Side-chain edits in an antibody Fv modelled against an archaeal ArsR family regulator

A helical glutamate, contacted by both antibody chains at once, distinguished the site studied here on an ArsR family transcriptional regulator from Thermosphaera aggregans. All structures were computer models, and every effect on binding was predicted from them rather than measured.

Target sequence: MPKEQAQQPATEKSKEVKIIAKQVFTLSDIEKNPRALKLLYVINNVGSISEKALQYLLYYMRESGVDFKYAFTTIGGVPSSRELLNEILSLKYVGLIESLPNRKIVLTGLGKEFLASHLNALSEEEKNLLNKALEDVKPKIVPIDAEVDIKLKRQSRR

Starting Fv: VH: QVQLLESGGKLVKPGGSLRLSCAASGFTFDDHAMIWIRQAPGKGLEWISYIYASGSRTIYADSLMGRFTISRDNAKNSLYLQMNSLRTEDTAVYYCARVIYLRRRSGGGSIYADHWGQGTLVTVSS VL: DIVMTQSPLSLPVTPGEPASISCRSSQSLLNQVGVILFEWYLQKPGQSPQLLIYLVSNRLSGVPDRFSGSGSGTDFTLKISRVEAEDAGVYYCMQRSYYPITFGGGTKVEIK

A model of the two together, with the target as the first chain:
């Protein structure tokens, strides 16, 4: 019989002692990531937004001079960035954003406080550029979010 | 137990330099922003500076005119304040304090200075 | 810089009676993300300051329920429903909605 490593039985017993295990990602990691802070700013500005609409939003904002540097690919005319999806997952993991039952992303209460505490990491010039690009692009996003809402309602009826 | 212990306060002549330390224990130091606050004898509280949990960014009160530098060493659970070109009006008790981020869906947010050290006295006198 | 003005500067109080401390900011404390970041601290004689109320109205764990905070915009109030001897000290308000962070000048509560 092969030697089973004592890892499994010992780790199961020690799980009760390790209940305070460290998080893989921390708020400190987000503080070191200016792109994530800008993303929080954008989500707060729009209030709530589907993941699909957020992909389109950032994709179109590049044409308005604001580039988050997420690498986008288009498949069937639909922009997608794995880097953006990973960032969304990281922000959810640390508790700064959440998905509502309607699948829209919002800042949590912690997310709003975290953003407020870190607004000084964004210059007034950066905030002005973000605000201007958001005003230019938001109208293009409205139909995309409306389409998501309609599809969700059809799925729930069926 | 959360503990914050300032040290390094002493008598210094005007124009001199001094480095304060704040040793932290009882919590995950690198998850928390830190602040320095001072109180001149018989006077109120004055915020000095703020440092991100990561140490990547710092903010200072305008009145310091670039004379003070906040820093941290997360590996040593330590916060520092380097004070240069000291003036008599810098005479004060210097406190370190932490910022907590509450992870709650409703009522969440941050708490500033939920725990203060006991302070360290800096006296700037001829 | 946002100026935080506390009143009264000195507040003698008979034990068991209510006390009310006002803090007024020179501009609205509602920030760019739609929140007000405002705290109350107590410094008892010979001690470091201690936090009482965070985010306008939330009592820190361990703070007695006789303390309450309220306010919005520029006007904030700390109330003590029945003052006890241990409540003596200097009370400070603080805003952190905008940098630099600023404190009020303090209100000295004396038990008489």
């Amino acid at each position: 019989m092969p030697k089973e490593q004592a890892q499994q039985p010992a780790t199961e017993k020690s799980k009760e002692v390790k209940i305070i295990a460290k998080q893989v990602f921390t708020l400190s990691d987000i503080e070191k990531n200016p792109r994530a802070l800008k993303l929080l700013y954008v989500i707060n500005n729009v209030g709530s937004i589907s993941e699909k609409a957020l992909q389109y939003l950032l994709y179109y904002m590049r044409e308005s001079g604001v580039d988050f540097k997420y690498a986008f690919t288009t498949i069937g005319g639909v922009p997608s960035s794995r880097e953006l999806l990973n960032e969304i997952l990281s922000l959810k993991y640390v508790g700064l954003i959440e998905s509502l039952p309607n699948r829209k992303i919002v800042l949590t209460g912690l997310g709003k406080e975290f953003l407020a505490s870190h607004l000084n990491a964004l210059s007034e010039e950066e905030k002005n550029l973000l605000n201007k690009a958001l005003e230019d692009v938001k109208p293009k996003i409205v139909p995309i979010d409306a389409e998501v809402d309609i599809k969700l309602k059809r799925q729930s009826r069926r | 137990q959360v503990q914050l212990l300032e040290s390094g306060g002493k008598l210094v002549k005007p124009g001199g330099s001094l480095r304060l330390s704040c040793a932290a224990s009882g919590f995950t130091f690198d998850d928390h922003a830190m602040i320095w606050i001072r109180q001149a004898p018989g006077k109120g509280l004055e915020w000095i500076s703020y440092i991100y949990a990561s140490g990547s960014r710092t903010i200072y009160a305008d009145s310091l005119m670039g004379r003070f530098t906040i820093s941290r060493d997360n590996a040593k659970n330590s916060l520092y304040l380097q004070m240069n070109s000291l003036r008599t009006e810098d005479t004060a008790v210097y406190y370190c304090a932490r910022v907590i981020y509450l992870r709650r869906r409703s009522g969440g947010g941050s708490i500033y200075a939920d725990h203060w050290g006991q302070g360290t006295l800096v006296t700037v006198s001829s | 810089d946002i100026v935080m003005t506390q009143s009264p500067l000195s507040l003698p109080v008979t034990p068991g009676e209510p006390a009310s401390i006002s803090c007024r900011s020179s501009q609205s404390l509602l920030n760019q993300v739609g929140v007000i970041l405002f705290e109350w601290y107590l410094q008892k004689p010979g001690q470091s300051p201690q936090l009482l109320i965070y985010l306008v109205s939330n009592r820190l764990s361990g703070v007695p329920d006789r303390f309450s905070g309220s306010g919005s915009g520029t006007d904030f109030t700390l109330k003590i429903s029945r003052v006890e001897a241990e409540d003596a000290g200097v009370y400070y308000c603080m805003q952190r909605s905008y940098y630099p962070i600023t404190f009020g000048g303090g209100t000295k509560v004396e038990i008489k």

Heavy- and light-chain residues carry the prefixes H: and L:, and target residues carry none. Numbering is sequential along each chain and follows no antibody scheme.

In the starting model that glutamate, Glu113, accepted hydrogen bonds from H:Ser110, formed a salt bridge with L:Arg96 and lay against L:Leu55. CDR-H2 ran from Ser28, Glu31 and Lys32 across to His118, Asn120 and Ala121. CDR-H3 covered Leu27 and Leu110, while CDR-L1 met Leu115, Ala116, Leu119 and Lys127. Each trial was built on, and compared with, the best design to that point, termed the current lead.

1. The variant combining H:R57S and H:S110Y was predicted to perform worse against the target than the current lead. H:Arg57 in CDR-H2 had donated a hydrogen bond to the Asn120 backbone and rested on Ala121, and H:Ser110 in CDR-H3 had bonded to Glu113 through both backbone and side chain. The variant could not be placed reliably. Serine may have been too short to replace the arginine, or tyrosine too bulky beside the glutamate, but the two effects were not separated. Both edits were dropped.

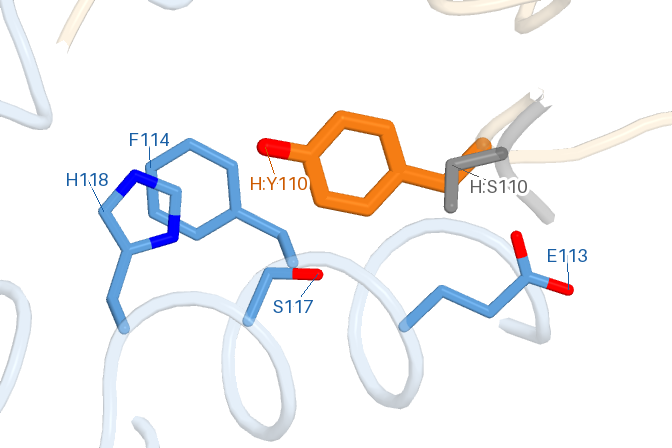
H:S110Y near Glu113, Phe114, Ser117 and His118, with the old side chain in gray, the new one in orange and target residues in blue. The close-ups each come from a single predicted structure, whose polar contacts are dashed; a bond that most other predictions lack is treated as absent in the text.

2. Edited by H:I59F, the Fv was expected to bind about as strongly as the current lead. This CDR-H2 position lay against Asn120 with either side chain. Elsewhere, H:Tyr101 gained a hydrogen bond to Glu31, H:Ile111 gained backbone bonding and side-chain contact with Glu113, and H:Ser54 lost its contact with Ser28. The surface at Asn120 apparently accepted a branched or an aromatic hydrophobe about equally. Isoleucine was retained.

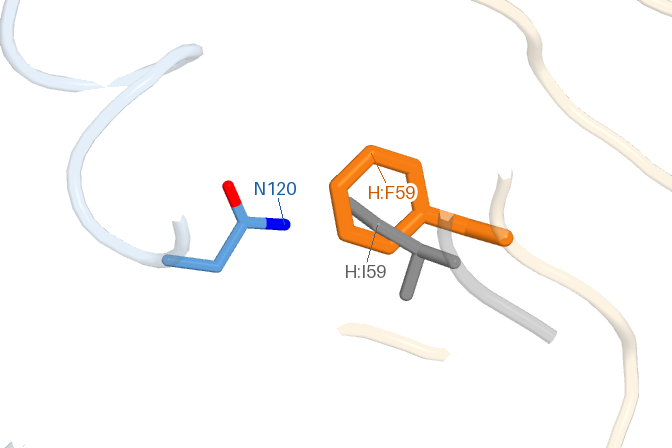
H:I59F beside Asn120.

3. H:Y101Q was computed to leave the Fv less able to bind. The ring of H:Tyr101 in CDR-H3 had covered Leu27 and Leu110, and the glutamine variant gave no dependable model of the complex. Glutamine can form hydrogen bonds, but it lacks the broad face and rigid reach of tyrosine, which probably made it a poor partner for these leucines. The edit was discarded.

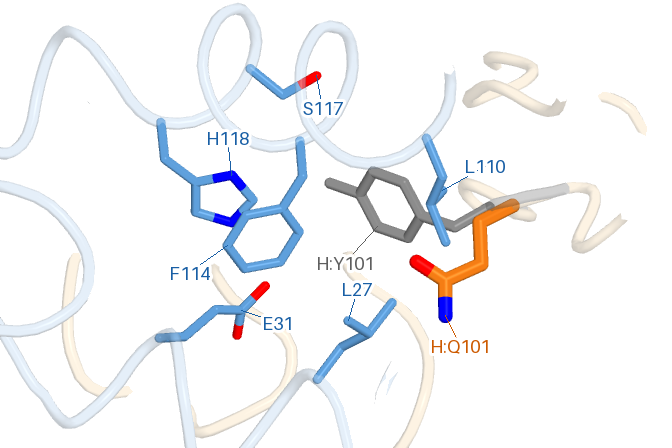
H:Y101Q laid onto the earlier design's pose, with Leu27, Glu31, Leu110, Phe114, Ser117 and His118.

4. The L:V33W variant performed far worse in the predictions than the current lead. L:Val33 in CDR-L1 had nestled among Leu115, Ala116 and Leu119, a nonpolar patch on a target helix. With tryptophan, the binding arrangement became uncertain. Since the new side chain was also hydrophobic, the likelier difficulty was fitting an indole into the space occupied by valine. The edit was not kept.

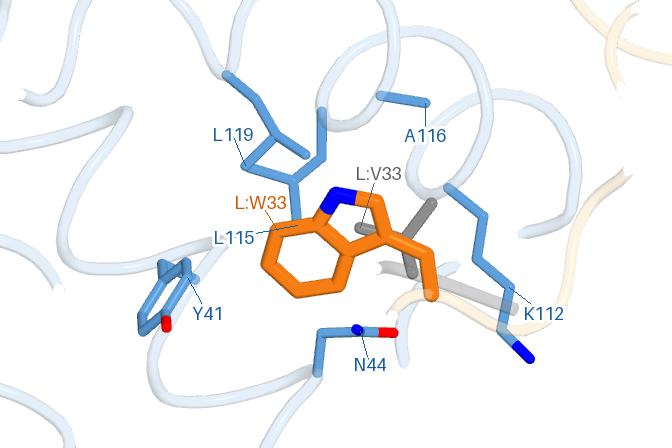
L:V33W laid onto the earlier design's pose, with Tyr41, Asn44, Lys112, Leu115, Ala116 and Leu119.

5. With L:Y99W, the Fv was predicted to bind more strongly. L:Tyr99 in CDR-L3 had rested against Asn120, whereas the tryptophan only grazed Asn120 and Ser117. A wider ring might have sheltered this polar edge of the site, but such light contacts did not account for the gain. The variant became the current lead.

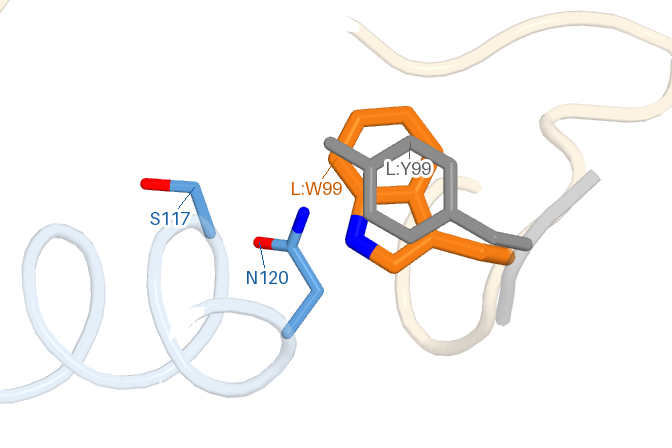
L:Y99W beside Ser117 and Asn120.

6. Together, H:A53H and H:R103I were expected to leave the Fv far less able to bind. The backbone of H:Ala53 in CDR-H2 had hydrogen-bonded to Glu31, and H:Arg103 in CDR-H3 had skimmed Phe25, Thr26, Leu27, Val94, Gly95 and Leu110. No trustworthy placement emerged for the variant. Histidine could have crowded the close approach to Glu31, and isoleucine lacked the length and hydrogen-bond donors of arginine. Neither edit could be singled out, and both were abandoned.

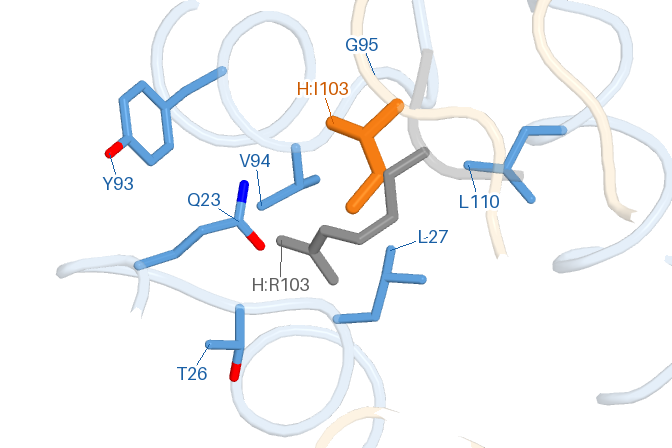
H:R103I with Gln23, Thr26, Leu27, Tyr93, Val94, Gly95 and Leu110.

7. Against the target, the L:N31R variant was predicted to fare far worse than the current lead. L:Asn31 in CDR-L1 had made only glancing contact with Ala116, and the position of the arginine variant on the target was unresolved. So faint a contact did not explain the size of the loss. The asparagine may have helped shape the loop carrying L:Gln32 and L:Val33, or a long, charged side chain may have been ill suited to the nonpolar surface nearby. Asparagine remained.

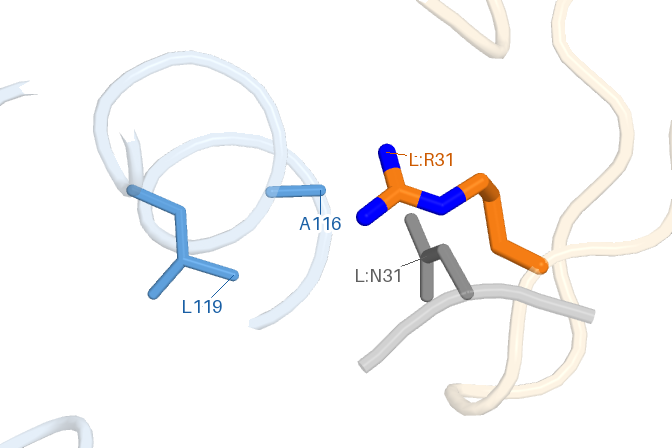
L:N31R near Ala116 and Leu119.

8. Edited by H:T28N and H:I100F, the Fv was computed to bind more strongly. Neither original residue had touched the target consistently. The new asparagine in CDR-H1 just reached Ile20, while the phenylalanine in CDR-H3 still made no lasting contact. Further along CDR-H3, H:Ile111 settled against Leu110 and Glu113 and formed a backbone hydrogen bond to the latter, while H:Ser54 lost contact with Ser28. An indirect adjustment of the loop was plausible, although similar Glu113 contacts had brought no advantage in trial 2. Credit could not be divided between the edits, and both entered the current lead.

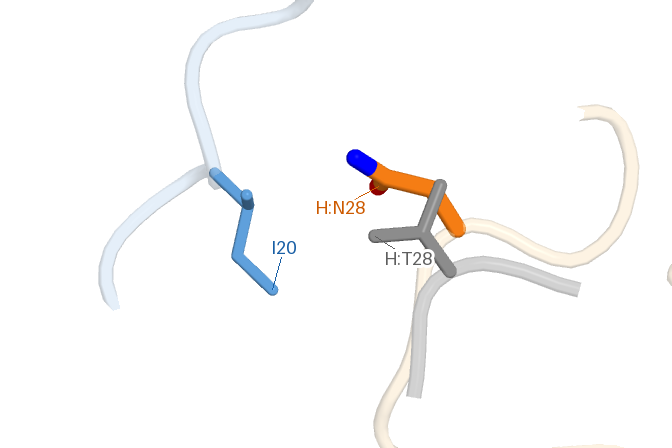
H:T28N beside Ile20.

9. H:Y101F was predicted to leave the Fv far less able to bind. The tyrosine in the current lead lay against Leu27, and phenylalanine extended this contact to Leu110 and Phe114. H:Ser54 also regained Ser28. However, H:Arg103 lost a hydrogen bond to Gln23, and H:Ile111 lost both its Leu110 contact and its backbone bond to Glu113. Taken with trial 3, this suggested that the position needed ring and hydroxyl together, perhaps to hold CDR-H3 in register where the leucines bordered polar residues. Broader hydrophobic contact did not compensate, and tyrosine was retained.

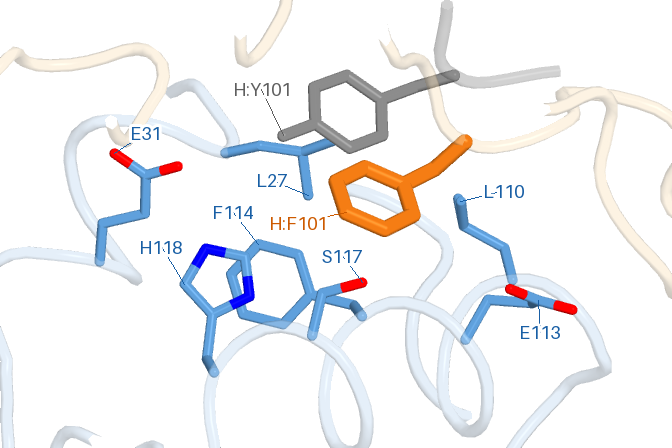
H:Y101F among Leu27, Glu31, Leu110, Glu113, Phe114, Ser117 and His118.

10. The H:G107K variant was modelled as performing far worse than the current lead. H:Gly107 in CDR-H3 had brushed Glu98, Thr108 and Gly109. The lysine formed a backbone-to-backbone hydrogen bond with Gly109 and H:Arg103 came to rest on Leu27, but the Fv shifted on the target, and no salt bridge to Glu98 appeared. Glycine permits close approaches and backbone angles that other residues disfavor, so adding a side chain may have distorted the loop. The edit was dropped.

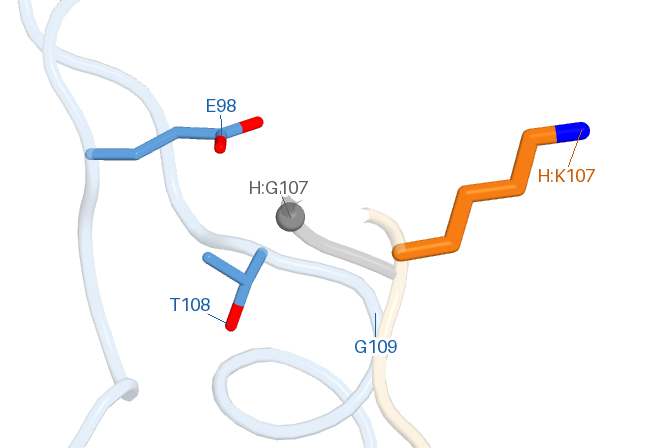
H:G107K with Glu98, Thr108 and Gly109.

11. With H:G107R, the Fv was expected to bind far less strongly. The light contacts of the glycine disappeared, and arginine found no stable partner. H:Ile111 lost its hold on Leu110 and Glu113, with the backbone bond to Glu113 passing to H:Ser110. Added contacts of H:Ser54 with Ser28 and of L:Trp99 with Ser117 did not make up the difference. These changes were consistent with a displaced CDR-H3, and the edit was not adopted.

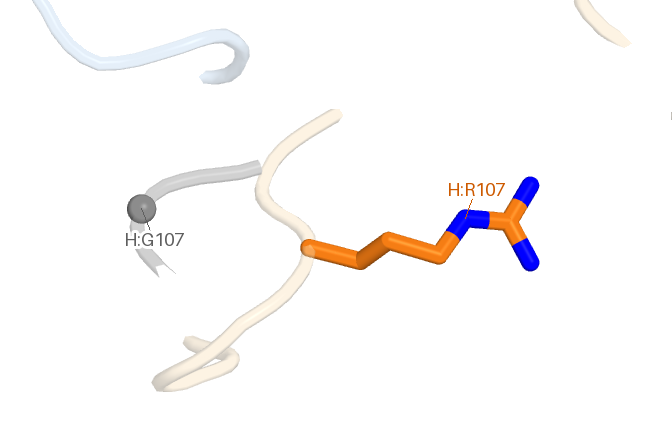
H:G107R, with the old binder laid onto the new pose and no target residue close enough to be drawn.

12. The H:G107Q edit was computed to leave the Fv far less able to bind. Glutamine made no persistent target contact where glycine had skimmed the surface. H:Ile111 again withdrew from Leu110 and Glu113, H:Ser110 took over the backbone bond, and H:Ser54 regained Ser28. Because a neutral residue behaved much like arginine, the loss of glycine's compactness or flexibility seemed a better explanation than positive charge. Glycine stayed in place.

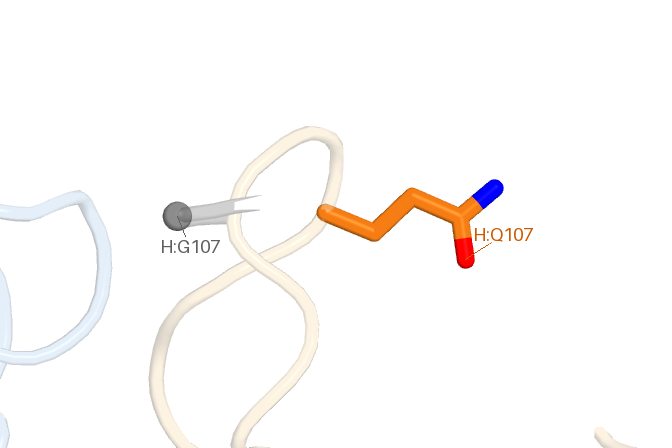
H:G107Q, shown by laying the old binder onto the new pose, with no target residue near enough to appear.

13. The predicted performance of the L:V33F variant was far below that of the current lead. By this stage L:Val33 fitted among Lys112, Leu115, Ala116 and Leu119, and its backbone hydrogen-bonded to Asn44. The phenylalanine variant yielded no credible bound arrangement. As with tryptophan, an aromatic ring probably exceeded the available space, and the edit was discarded.

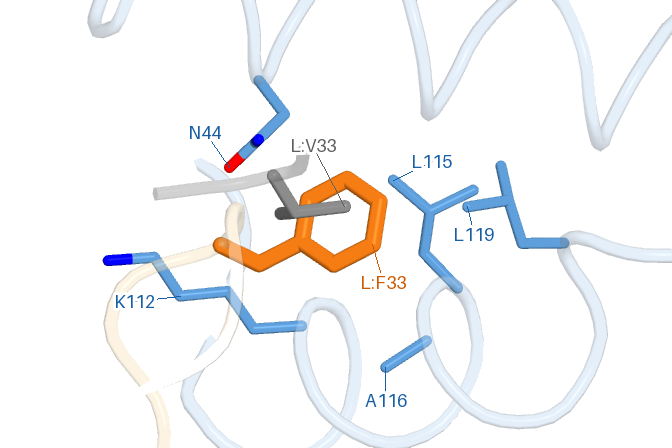
L:V33F among Asn44, Lys112, Leu115, Ala116 and Leu119.

14. Edited by H:G108K, the Fv was predicted to bind more strongly. Neither glycine nor lysine at this CDR-H3 position maintained contact with the target. Elsewhere in the loop, H:Tyr101 gained a hydrogen bond to His118 and H:Arg103 lost its bond to Gln23. The benefit therefore appeared indirect, possibly from restraining a flexible, glycine-rich loop at a position that, unlike its neighbor H:Gly107, had room for a side chain. The edit was carried into the current lead.

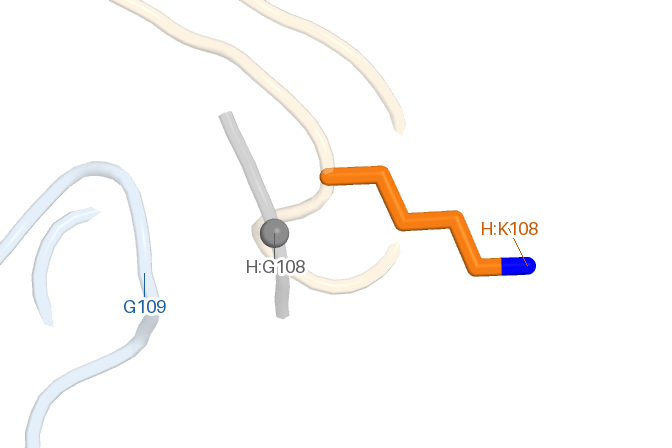
H:G108K near Gly109.

15. H:D30W was expected to leave the Fv about as able to bind as before. Aspartate and tryptophan at this CDR-H1 position each made only marginal contact with Ser28, although the Fv sat differently on the target after the edit. Exchanging a small acid for a large aromatic with so little effect suggested a peripheral position. Aspartate was retained.

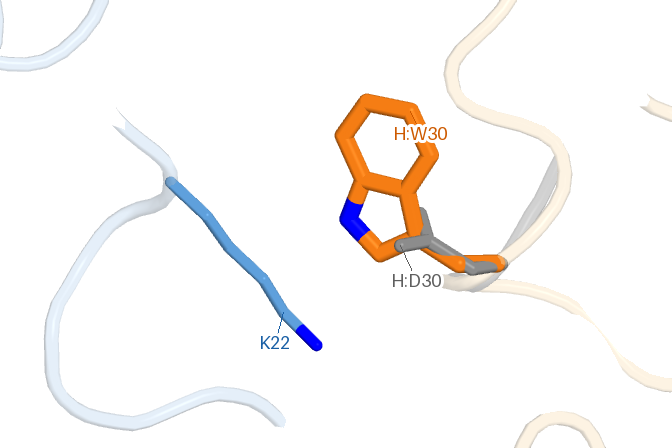
H:D30W near Lys22, with the old binder laid onto the new pose.

16. Against the target, the L:V33I variant was computed to perform far worse than the current lead. Isoleucine preserved the backbone bond to Asn44 and the contacts with Lys112, Leu115, Ala116 and Leu119. Elsewhere, the hydrogen bonds from H:Tyr101 to His118 and from L:Gln32 to Lys127 were lost. In exchange, H:Arg103 bonded to Gln23, L:Leu37 met Glu113, and L:Arg96 re-formed its salt bridge with Glu113. This mixed trade did not clearly explain so large a decline, but even one added methylene may have nudged the Fv out of register. The edit was dropped.

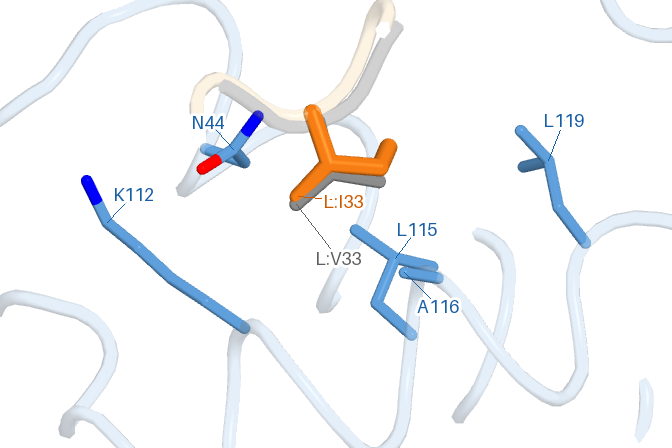
L:V33I with Asn44, Lys112, Leu115, Ala116 and Leu119.

The best design overall was that of trial 14, which carried H:T28N, H:I100F, H:G108K and L:Y99W. It was predicted to bind far better than the starting Fv, and its interface was modelled with confidence.

Final Fv: VH: QVQLLESGGKLVKPGGSLRLSCAASGFNFDDHAMIWIRQAPGKGLEWISYIYASGSRTIYADSLMGRFTISRDNAKNSLYLQMNSLRTEDTAVYYCARVFYLRRRSGKGSIYADHWGQGTLVTVSS VL: DIVMTQSPLSLPVTPGEPASISCRSSQSLLNQVGVILFEWYLQKPGQSPQLLIYLVSNRLSGVPDRFSGSGSGTDFTLKISRVEAEDAGVYYCMQRSYWPITFGGGTKVEIK

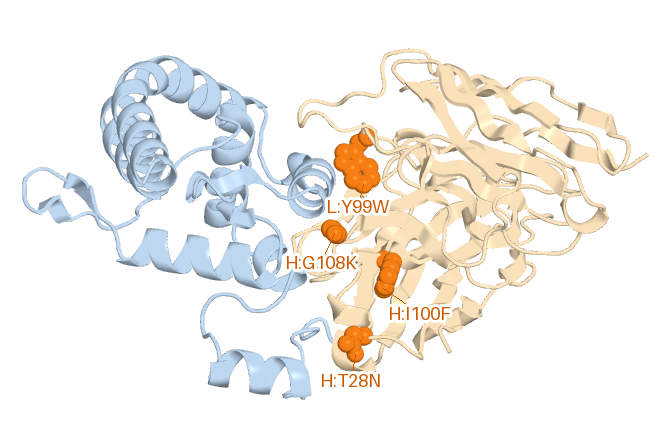
The whole final complex, with the target in pale blue, the Fv in pale orange and the side chains that differ from the start as orange spheres.

The predictions favored a close fit along the target surface from Leu110 to Ala121, supported by contacts around Leu27 and Glu31. They called for valine at L:33, against Lys112, Leu115, Ala116 and Leu119, and for tyrosine at H:101, whose ring covered Leu27 while it hydrogen-bonded to Glu31 and His118. Glycine was preferred at H:107, and asparagine over arginine at L:31.

The remaining contacts of the final model were less directly tested. Glu113 was held by the small polar H:Ser110, the backbone and hydrophobic side chain of H:Ile111, and L:Leu55, without the original salt bridge. H:Tyr52, H:Ala53 and H:Ser54 surrounded Glu31, with the tyrosine also bonding to Asn120, and H:Arg57 rested on Ala121. The long donor side chain of H:Arg103 reached the backbone of Tyr93 and Val94, L:Gln32 bonded to Lys127, and L:Val35 lay against Lys112. Either hydrophobe tried at H:59 suited Asn120.

The predicted gains came from positions with little or no direct contact: tryptophan at L:99, lysine at H:108, and asparagine at H:28 together with phenylalanine at H:100. The predictions weighed against enlarging L:Val33 even slightly, giving H:Gly107 a long side chain, or removing the ring or the hydroxyl of H:Tyr101.